# Designing a minibinder for a DUF4232 protein

The target is a DUF4232 domain-containing protein from Mycobacteriaceae.

Target sequence: MFAFLVAGLLVAACHGVDREKSSSPNAQQQAVVGVVLRTAQPQYPRGTAPKLDMVLHNNGTTTCKLPTSPVGSVDVVSVTRDAEAVVGKAGNATYYGGIGDVVNRSLKDVPPDAETTVPLDIKALANSPAVLVVSRPTGAGDANLTSWKLDPPGKYKVTARLAPVVGTAETCVTPSALAAVEFEVTP

Starting binder: DDDDDDENTRRKIIEYGGKTYEATVRKTGENESDIEVKNLDGPDQPDLLELHEMAIIIMAKFDFD

Backbone model:
């Protein structure tokens, strides 16, 4: 009884079909990091902060350094409400210190087939709409800050990617794929 | 006098991380601004992480209409 289970599993799985040597150790750089956006809930009451995450999965064969902070690492390409664009409010600000220090503080070693999560920065201050905020350094000692109000109620869609940020160019693939998530803000 | 840039400029004091900052926002377009954040408690100016965390306060509170 035990003999057939051991022999069948070990032999047939390992050597009977030796196509595991697909020989693509270095060819799939564009597919190395998988990007998914998630929402914790399908709906959020107006005035609460939606909980959105960007999940980064290492599909490669080597360890990747990946961010865990949204700062300089998330590129929100669009926000729509009921399929119409939500206009972002842009600010340009000077910052102190090198972008490398900010990025390096957030980096985590993510081994093959593991993942890390980057929370999108959405806050609801008292007496204000919930606001999604993104910061993108320009390379000249300043950053673009963009915010989107998640008000009025409606069906929102956020489309984003992992930002091509200086200091994340280890062995992992760029550019990252676009991902989207939908959620509703209720009255 | 209606040519003053003061109508396009807002200043607020922001407390963040145990420090006091002065945020100055100057409207440069319909949905665009220049932002300055100055640490009032010392010479160290905000890094990108600190700016990002304060941006919610800055962009939510500086309403030009």
């Amino acid at each position: 009884m035990f003999a057939f289970l051991v022999a069948g599993l070990l032999v047939a799985a390992c050597h009977g079909v030796d196509r595991e040597k697909s020989s693509s150790p270095n060819a799939q750089q564009q597919a190395v990091v998988g990007v998914v956006l998630r929402t914790a809930q399908p709906q959020y009451p107006r005035g609460t902060a939606p909980k959105l995450d960007m999940v980064l999965h290492n599909n490669g064969t080597t360890t990747c350094k990946l961010p865990t902070s949204p700062v300089g690492s998330v590129d929100v390409v669009s926000v729509t409400r009921d399929a119409e664009a939500v206009v972002g409010k842009a600010g340009n600000a000077t910052y102190y210190g090198g972008i490398g220090d900010v990025v390096n503080r957030s980096l985590k070693d993510v081994p093959p087939d593991a993942e890390t999560t980057v929370p999108l920065d959405i806050k609801a201050l008292a007496n204000s709409p919930a606001v999604l905020v993104v910061s993108r350094p320009t390379g000249a000692g300043d950053a673009n800050l963009t915010s989107w109000k998640l008000d009025p109620p409606g069906k929102y869609k956020v489309t984003a990617r992992l930002a091509p940020v200086v200091g994340t160019a280890e062995t992992c693939v760029t550019p990252s794929a676009l991902a989207a998530v939908e959620f509703e803000v209720t009255p | 006098d209606d040519d003053d840039d003061d109508e396009n400029t807002r200043r607020k004091i922001i407390e963040y991380g145990g420090k006091t900052y002065e945020a100055t926002v100057r409207k440069t377009g319909e949905n665009e601004s220049d932002i300055e954040v100055k640490n009032l408690d010392g010479p160290d100016q905000p890094d990108l992480l600190e700016l990002h965390e304060m941006a919610i306060i800055i962009m939510a509170k500086f309403d030009f209409d």

Every structure and outcome here comes from computational prediction, not measurement.

## Design 1: A60D

Ala60, on the binder's helix, grazes target Leu125. What happens with aspartate there?

Prediction: The design scores above the start and becomes the current lead. Asp60 rests against target Val131, though that contact hardly explains why a charge helps.

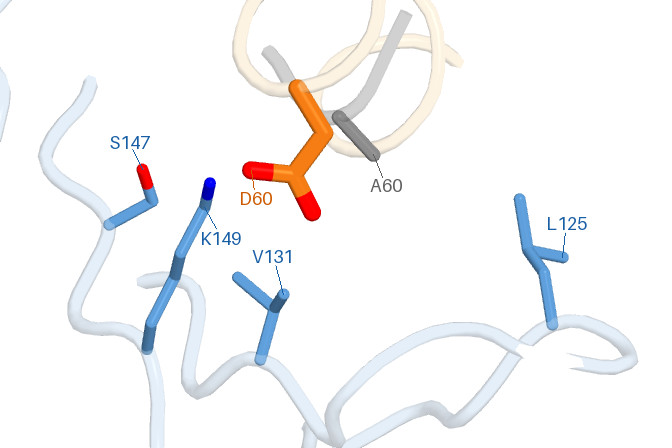
A60D (old side chain gray, new orange) with target Leu125, Val131, Ser147 and Lys149 in blue. These views use one predicted model apiece and draw its polar contacts as dashes; some don't hold up in repeat predictions, and the text doesn't count them.

## Design 2: L48Y

The binder's helical Leu48 nestles among target Val71, Tyr95 and Pro137. How does the larger tyrosine fare?

Prediction: It ranks about level with the current lead and is not kept. Tyr48 adds hydrogen bonds to target Gly97, Ser135 and Arg136, but binder His52 loses packing against Asp121 and Val133, possibly offsetting them.

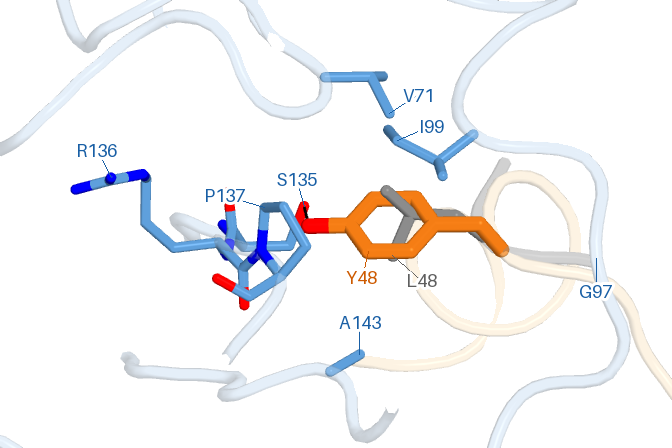
L48Y with target Val71, Gly97, Ser135 and Arg136.

## Design 3: I35E, L49D, L51Y

Binder Ile35, on the third strand, contacts target Gly91 and Ala93 and pairs backbones with Asn92. On the helix, Leu49 meets target Val102 and Leu51 meets Tyr95. What if all three become more polar?

Prediction: The trio ranks far worse and is dropped. No reliable binding arrangement emerges. Lost hydrophobic packing may contribute, but no single swap can be blamed.

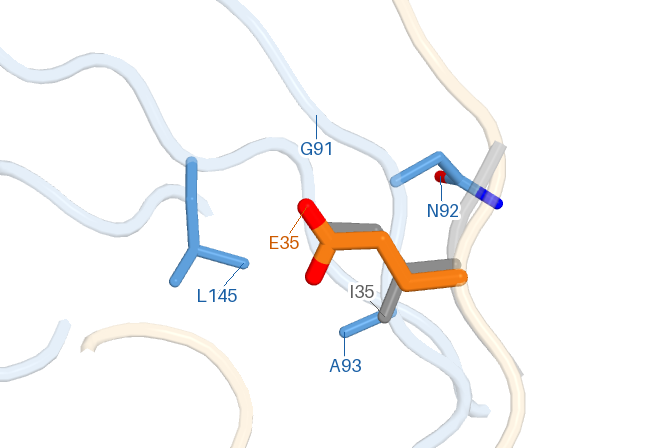
I35E with target Gly91, Asn92, Ala93 and Leu145.

## Design 4: M59F

Met59, on the binder's helix, lies across target Lys89, Ala90, Leu145, Thr146 and Ser147. Does phenylalanine suit this patch?

Prediction: The calculation favors the swap, which joins the current lead. Phe59 touches the same residues, so its flat, rigid ring may simply cover these strands better. Binder Ser33 also gains a hydrogen bond to target Ala90's backbone.

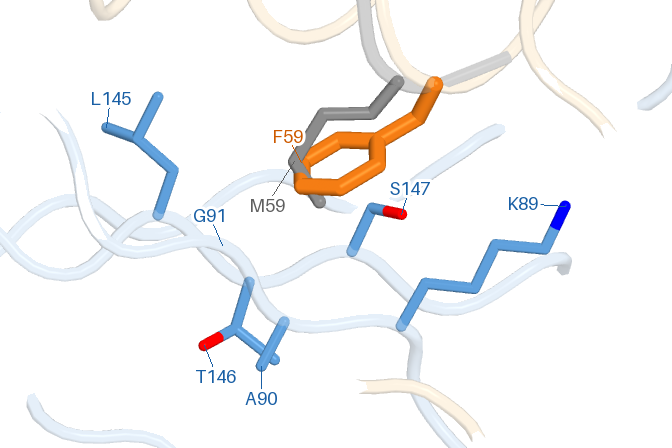
M59F with target Lys89, Ala90, Leu145 and Ser147.

## Design 5: E22R

Glu22, on the binder's second strand, has no lasting contact with the target. Does reversing its charge matter?

Prediction: The ranking hardly moves, and Glu22 stays. Arginine finds no steady partner either, presumably because it lies outside the interface.

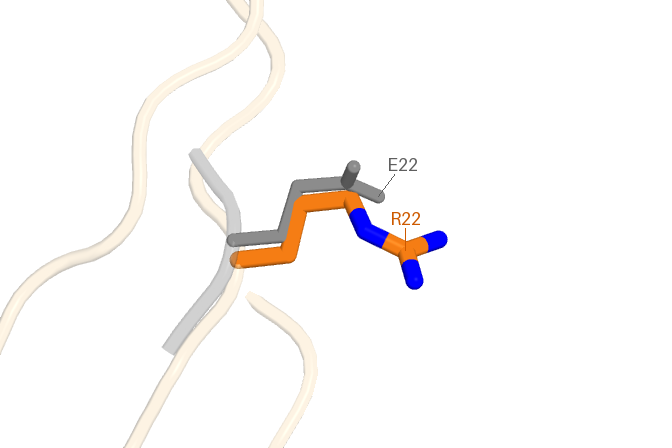
E22R, with no target residue near enough to draw.

## Design 6: L49E, E53D, I56P

Along the binder's helix, Leu49 touches target Val102, Glu53 has no steady partner, and Ile56 meets target Lys123, Leu125 and Val131. What do two acids and a proline do here?

Prediction: Together they score above the current lead, and all three carry forward. Glu49 touches target Val71 and Val102 and forms a salt bridge with Arg105. Asp53 pairs with target Lys123, despite the like-charged Asp121 nearby, while Pro56 sits against target Lys123 and Val133. The salt bridges plausibly help, though no swap is isolated.

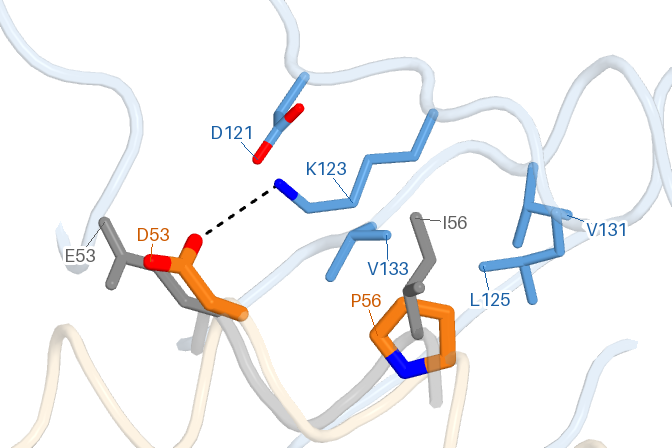
I56P and E53D with target Asp121, Lys123 and Val133.

## Design 7: H52M

The binder's helical His52 contacts target Val71, Val133 and Val134 and hydrogen-bonds to Asp121 and Ser135. How does methionine compare?

Prediction: It ranks worse, so histidine remains. Met52 touches the same residues but makes neither hydrogen bond, suggesting that this site rewards polar pairing as well as shape.

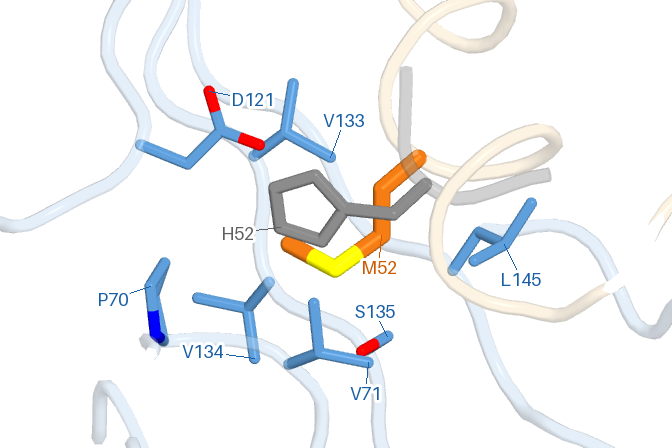
H52M with target Val71, Asp121, Val133 and Ser135.

## Design 8: E32D

Glu32, on the binder's third strand, only brushes target Ala90. Does shortening it make a difference?

Prediction: The design scores about even with the current lead and is set aside. Asp32 keeps both the charge and the glancing contact, which likely explains the tie.

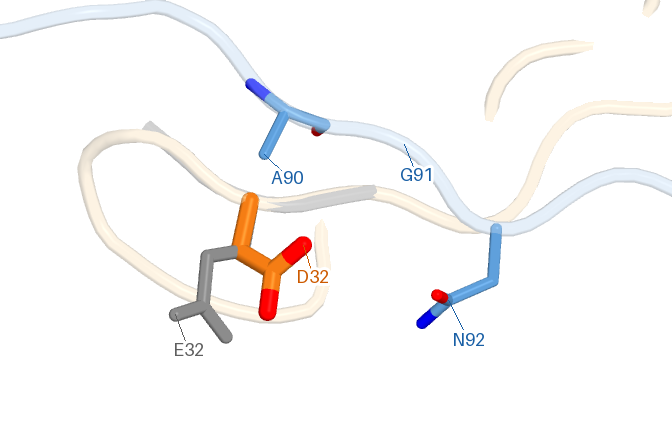
E32D with target Ala90, Gly91 and Asn92.

## Design 9: Q45G, H52Y, F59E

Binder loop residue Gln45 leans on target Tyr96. On the helix, His52 bonds to target Asp121 and Ser135, and Phe59 covers the patch around target Ala90 and Leu145. What follows from changing all three?

Prediction: This design scores far below the current lead and is discarded. Gly45 scarcely reaches Tyr96, and Tyr52 lacks histidine's hydrogen bonds. Glu59 gains a salt bridge to target Lys89 and a hydrogen bond to Ser147 but gives up the ring's broad packing. Any of these losses could contribute.

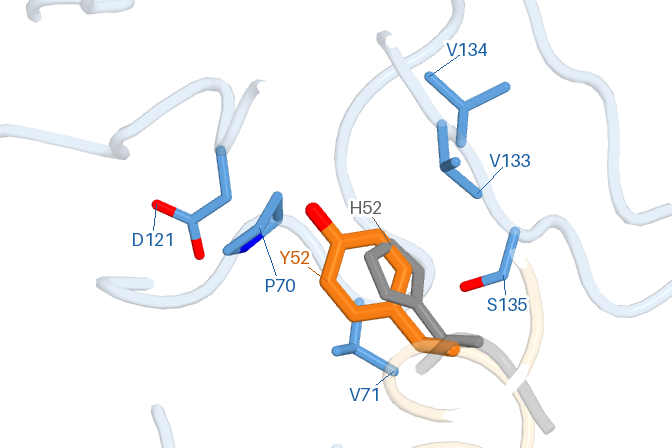
H52Y with target Pro70, Val71, Asp121 and Ser135.

## Design 10: A55P

Binder Ala55 sits in the helix against target Leu145. How does proline do here, next to binder Pro56?

Prediction: The calculation strongly disfavors it, and alanine stays. The binder cannot be placed with confidence. Proline lacks the backbone hydrogen that helices use for bonding, so two in a row may distort this one.

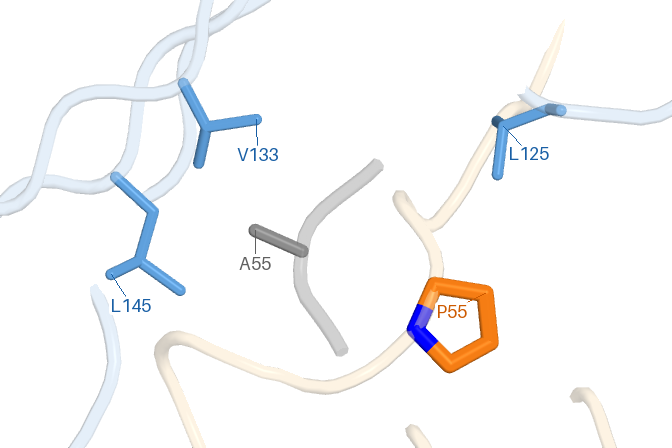
A55P, overlaid on the earlier design's pose, with target Leu125, Val133 and Leu145.

## Design 11: I35H, P46Y, H52Y

The binder's strand residue Ile35 and loop residue Pro46 pair backbones with target Asn92 and Tyr96, respectively, while helical His52 bonds to target Asp121 and Ser135. What do three new aromatic side chains bring?

Prediction: The combination ranks far worse and is not kept. Without a trustworthy model of the complex, contacts cannot explain why.

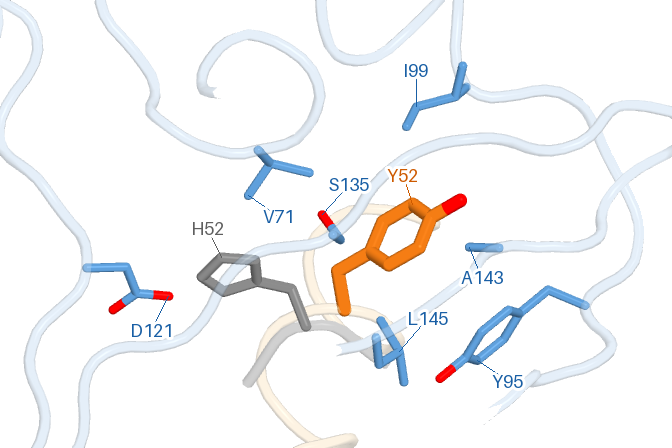
H52Y with target Val71, Tyr95, Asp121 and Ser135.

## Design 12: Q45I, L51I, D60T

Gln45, in a binder loop, touches target Tyr96. On the helix, Leu51 spans target Tyr95 and Leu145, and Asp60 skims target Leu125, Ser128 and Lys149. How do side chains that branch near the backbone fare?

Prediction: They score below the current lead, which stands. Ile45 adds target Tyr95 and Thr60 settles against Leu125, but Ile51 loses Tyr95 and binder Asp53 loses its salt bridge. Such branching often fits helices poorly, which may matter here.

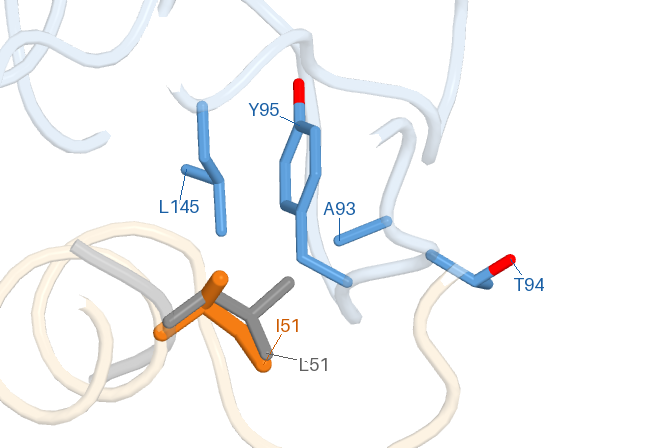
L51I with target Ala93, Thr94, Tyr95 and Leu145.

## Design 13: D34E

Asp34, on the binder's third strand, lightly contacts target Asn92. Does extra reach matter?

Prediction: The calculation has no real preference, so Asp34 remains. Glu34 still only grazes Asn92, apparently making no use of its length.

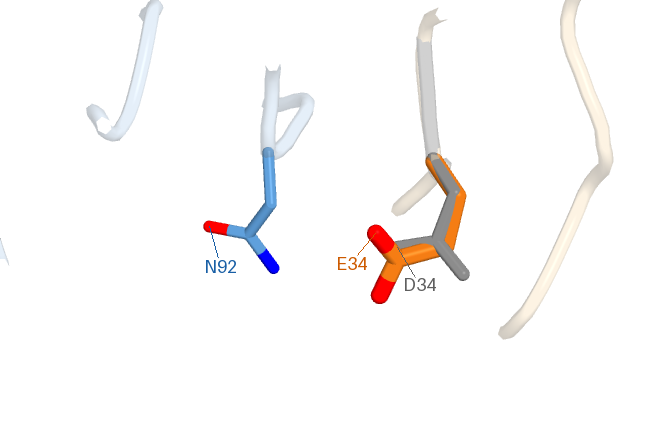
D34E with target Asn92.

## Design 14: E32M, I35V, D60H

On the binder's third strand, Glu32 brushes target Ala90 and Ile35 covers Gly91 and Ala93. Helical Asp60 skims target Leu125, Ser128 and Lys149. How do these swaps add up?

Prediction: The set ranks worse and is dropped. Met32 settles onto target Ala90, and His60 gains contacts including a hydrogen bond to target Ser147. However, Val35 loses target Ala93 and binder Phe59 loses Thr146 and Ser147, which may outweigh those gains.

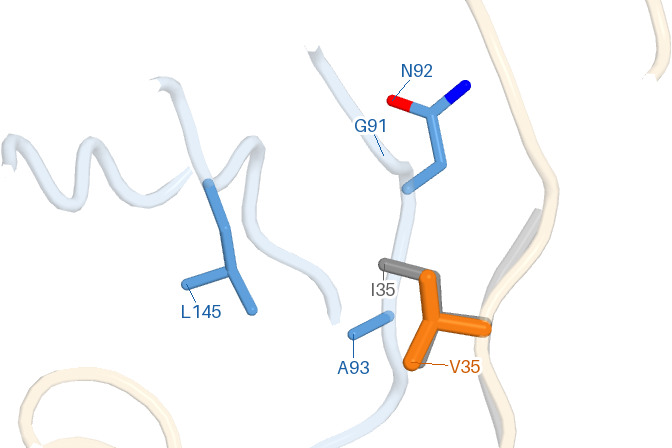
I35V with target Gly91, Asn92, Ala93 and Leu145.

## Design 15: L48Y

Binder Leu48 still sits among target Val71, Tyr95 and Pro137. Does tyrosine behave differently now that its helix has changed?

Prediction: It again roughly ties the current lead, and leucine stays. Tyr48 makes the same added hydrogen bonds, while binder Glu49, Leu51 and His52 each lose a packing contact. The ring seems to gain at its neighbors' expense.

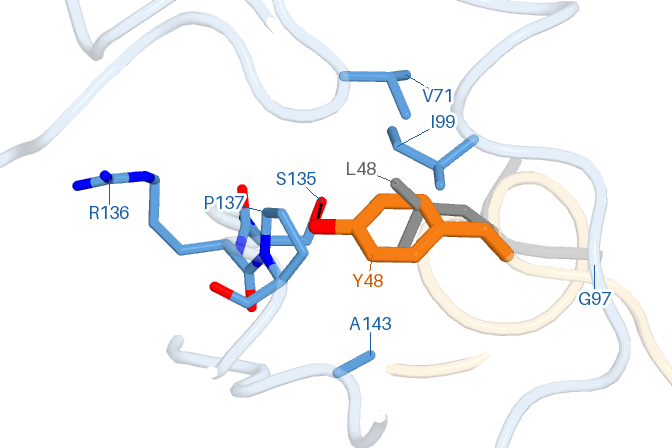
L48Y with target Gly97, Ile99, Ser135 and Arg136.

## Design 16: S33A, E49Y, F59E

Ser33, on the binder's third strand, hydrogen-bonds to target Ala90 and Asn92. On the helix, Glu49 pairs with target Arg105 and Phe59 covers the patch around target Leu145. What happens when all three change?

Prediction: The design is disfavored by the calculation and left behind. Ala33 keeps the backbone pairing but loses serine's extra bond. Tyr49 trades the salt bridge for packing and a hydrogen bond to target Val102's backbone, while Glu59 contacts only target Lys89 and Ser147. The cost may be shared among the swaps.

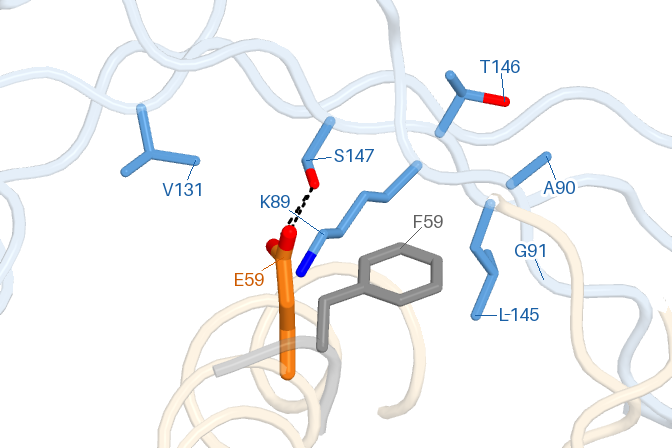
F59E with target Lys89, Ala90, Leu145 and Ser147.

## What this target wants

The best design is Design 6, which carries L49E, E53D, I56P, M59F and A60D. It ranks far better than the start, with a confidently predicted interface.

Final binder: DDDDDDENTRRKIIEYGGKTYEATVRKTGENESDIEVKNLDGPDQPDLEELHDMAPIIFDKFDFD

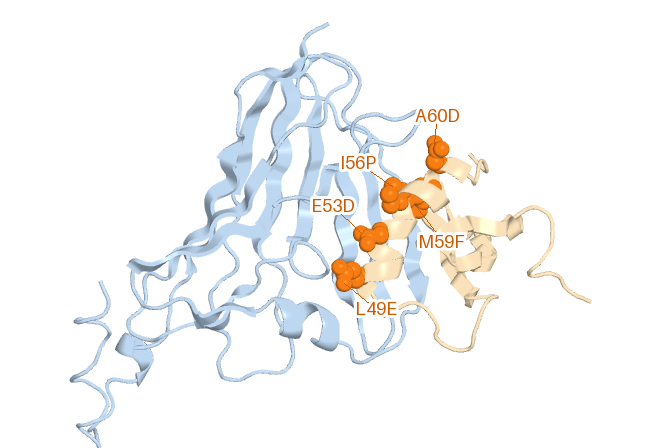
The final complex, target pale blue and binder pale orange, with changed side chains as orange spheres.

The predictions favor a binder that pairs backbones with target Ala90, Asn92 and Tyr96 through positions 31, 33, 35 and 46. Hydrophobic Ile35, Leu48 and Leu51 add packing alongside.

On the binder's helix, they favor histidine at 52, bonding to target Asp121 and Ser135, and phenylalanine at 59, covering the strands around target Ala90 and Leu145. Acids at 49 and 53, facing target Arg105 and Lys123, are favored as a package with Pro56. Aspartate is preferred to alanine at 60, for unclear reasons.

The predictions argue against methionine at binder position 52 and proline at 55. Combinations that replace Ile35 or Leu51, or put tyrosine at 52 or glutamate at 59, also rank worse. Extra contacts, like those of Tyr48, seem to offer little when they displace existing ones.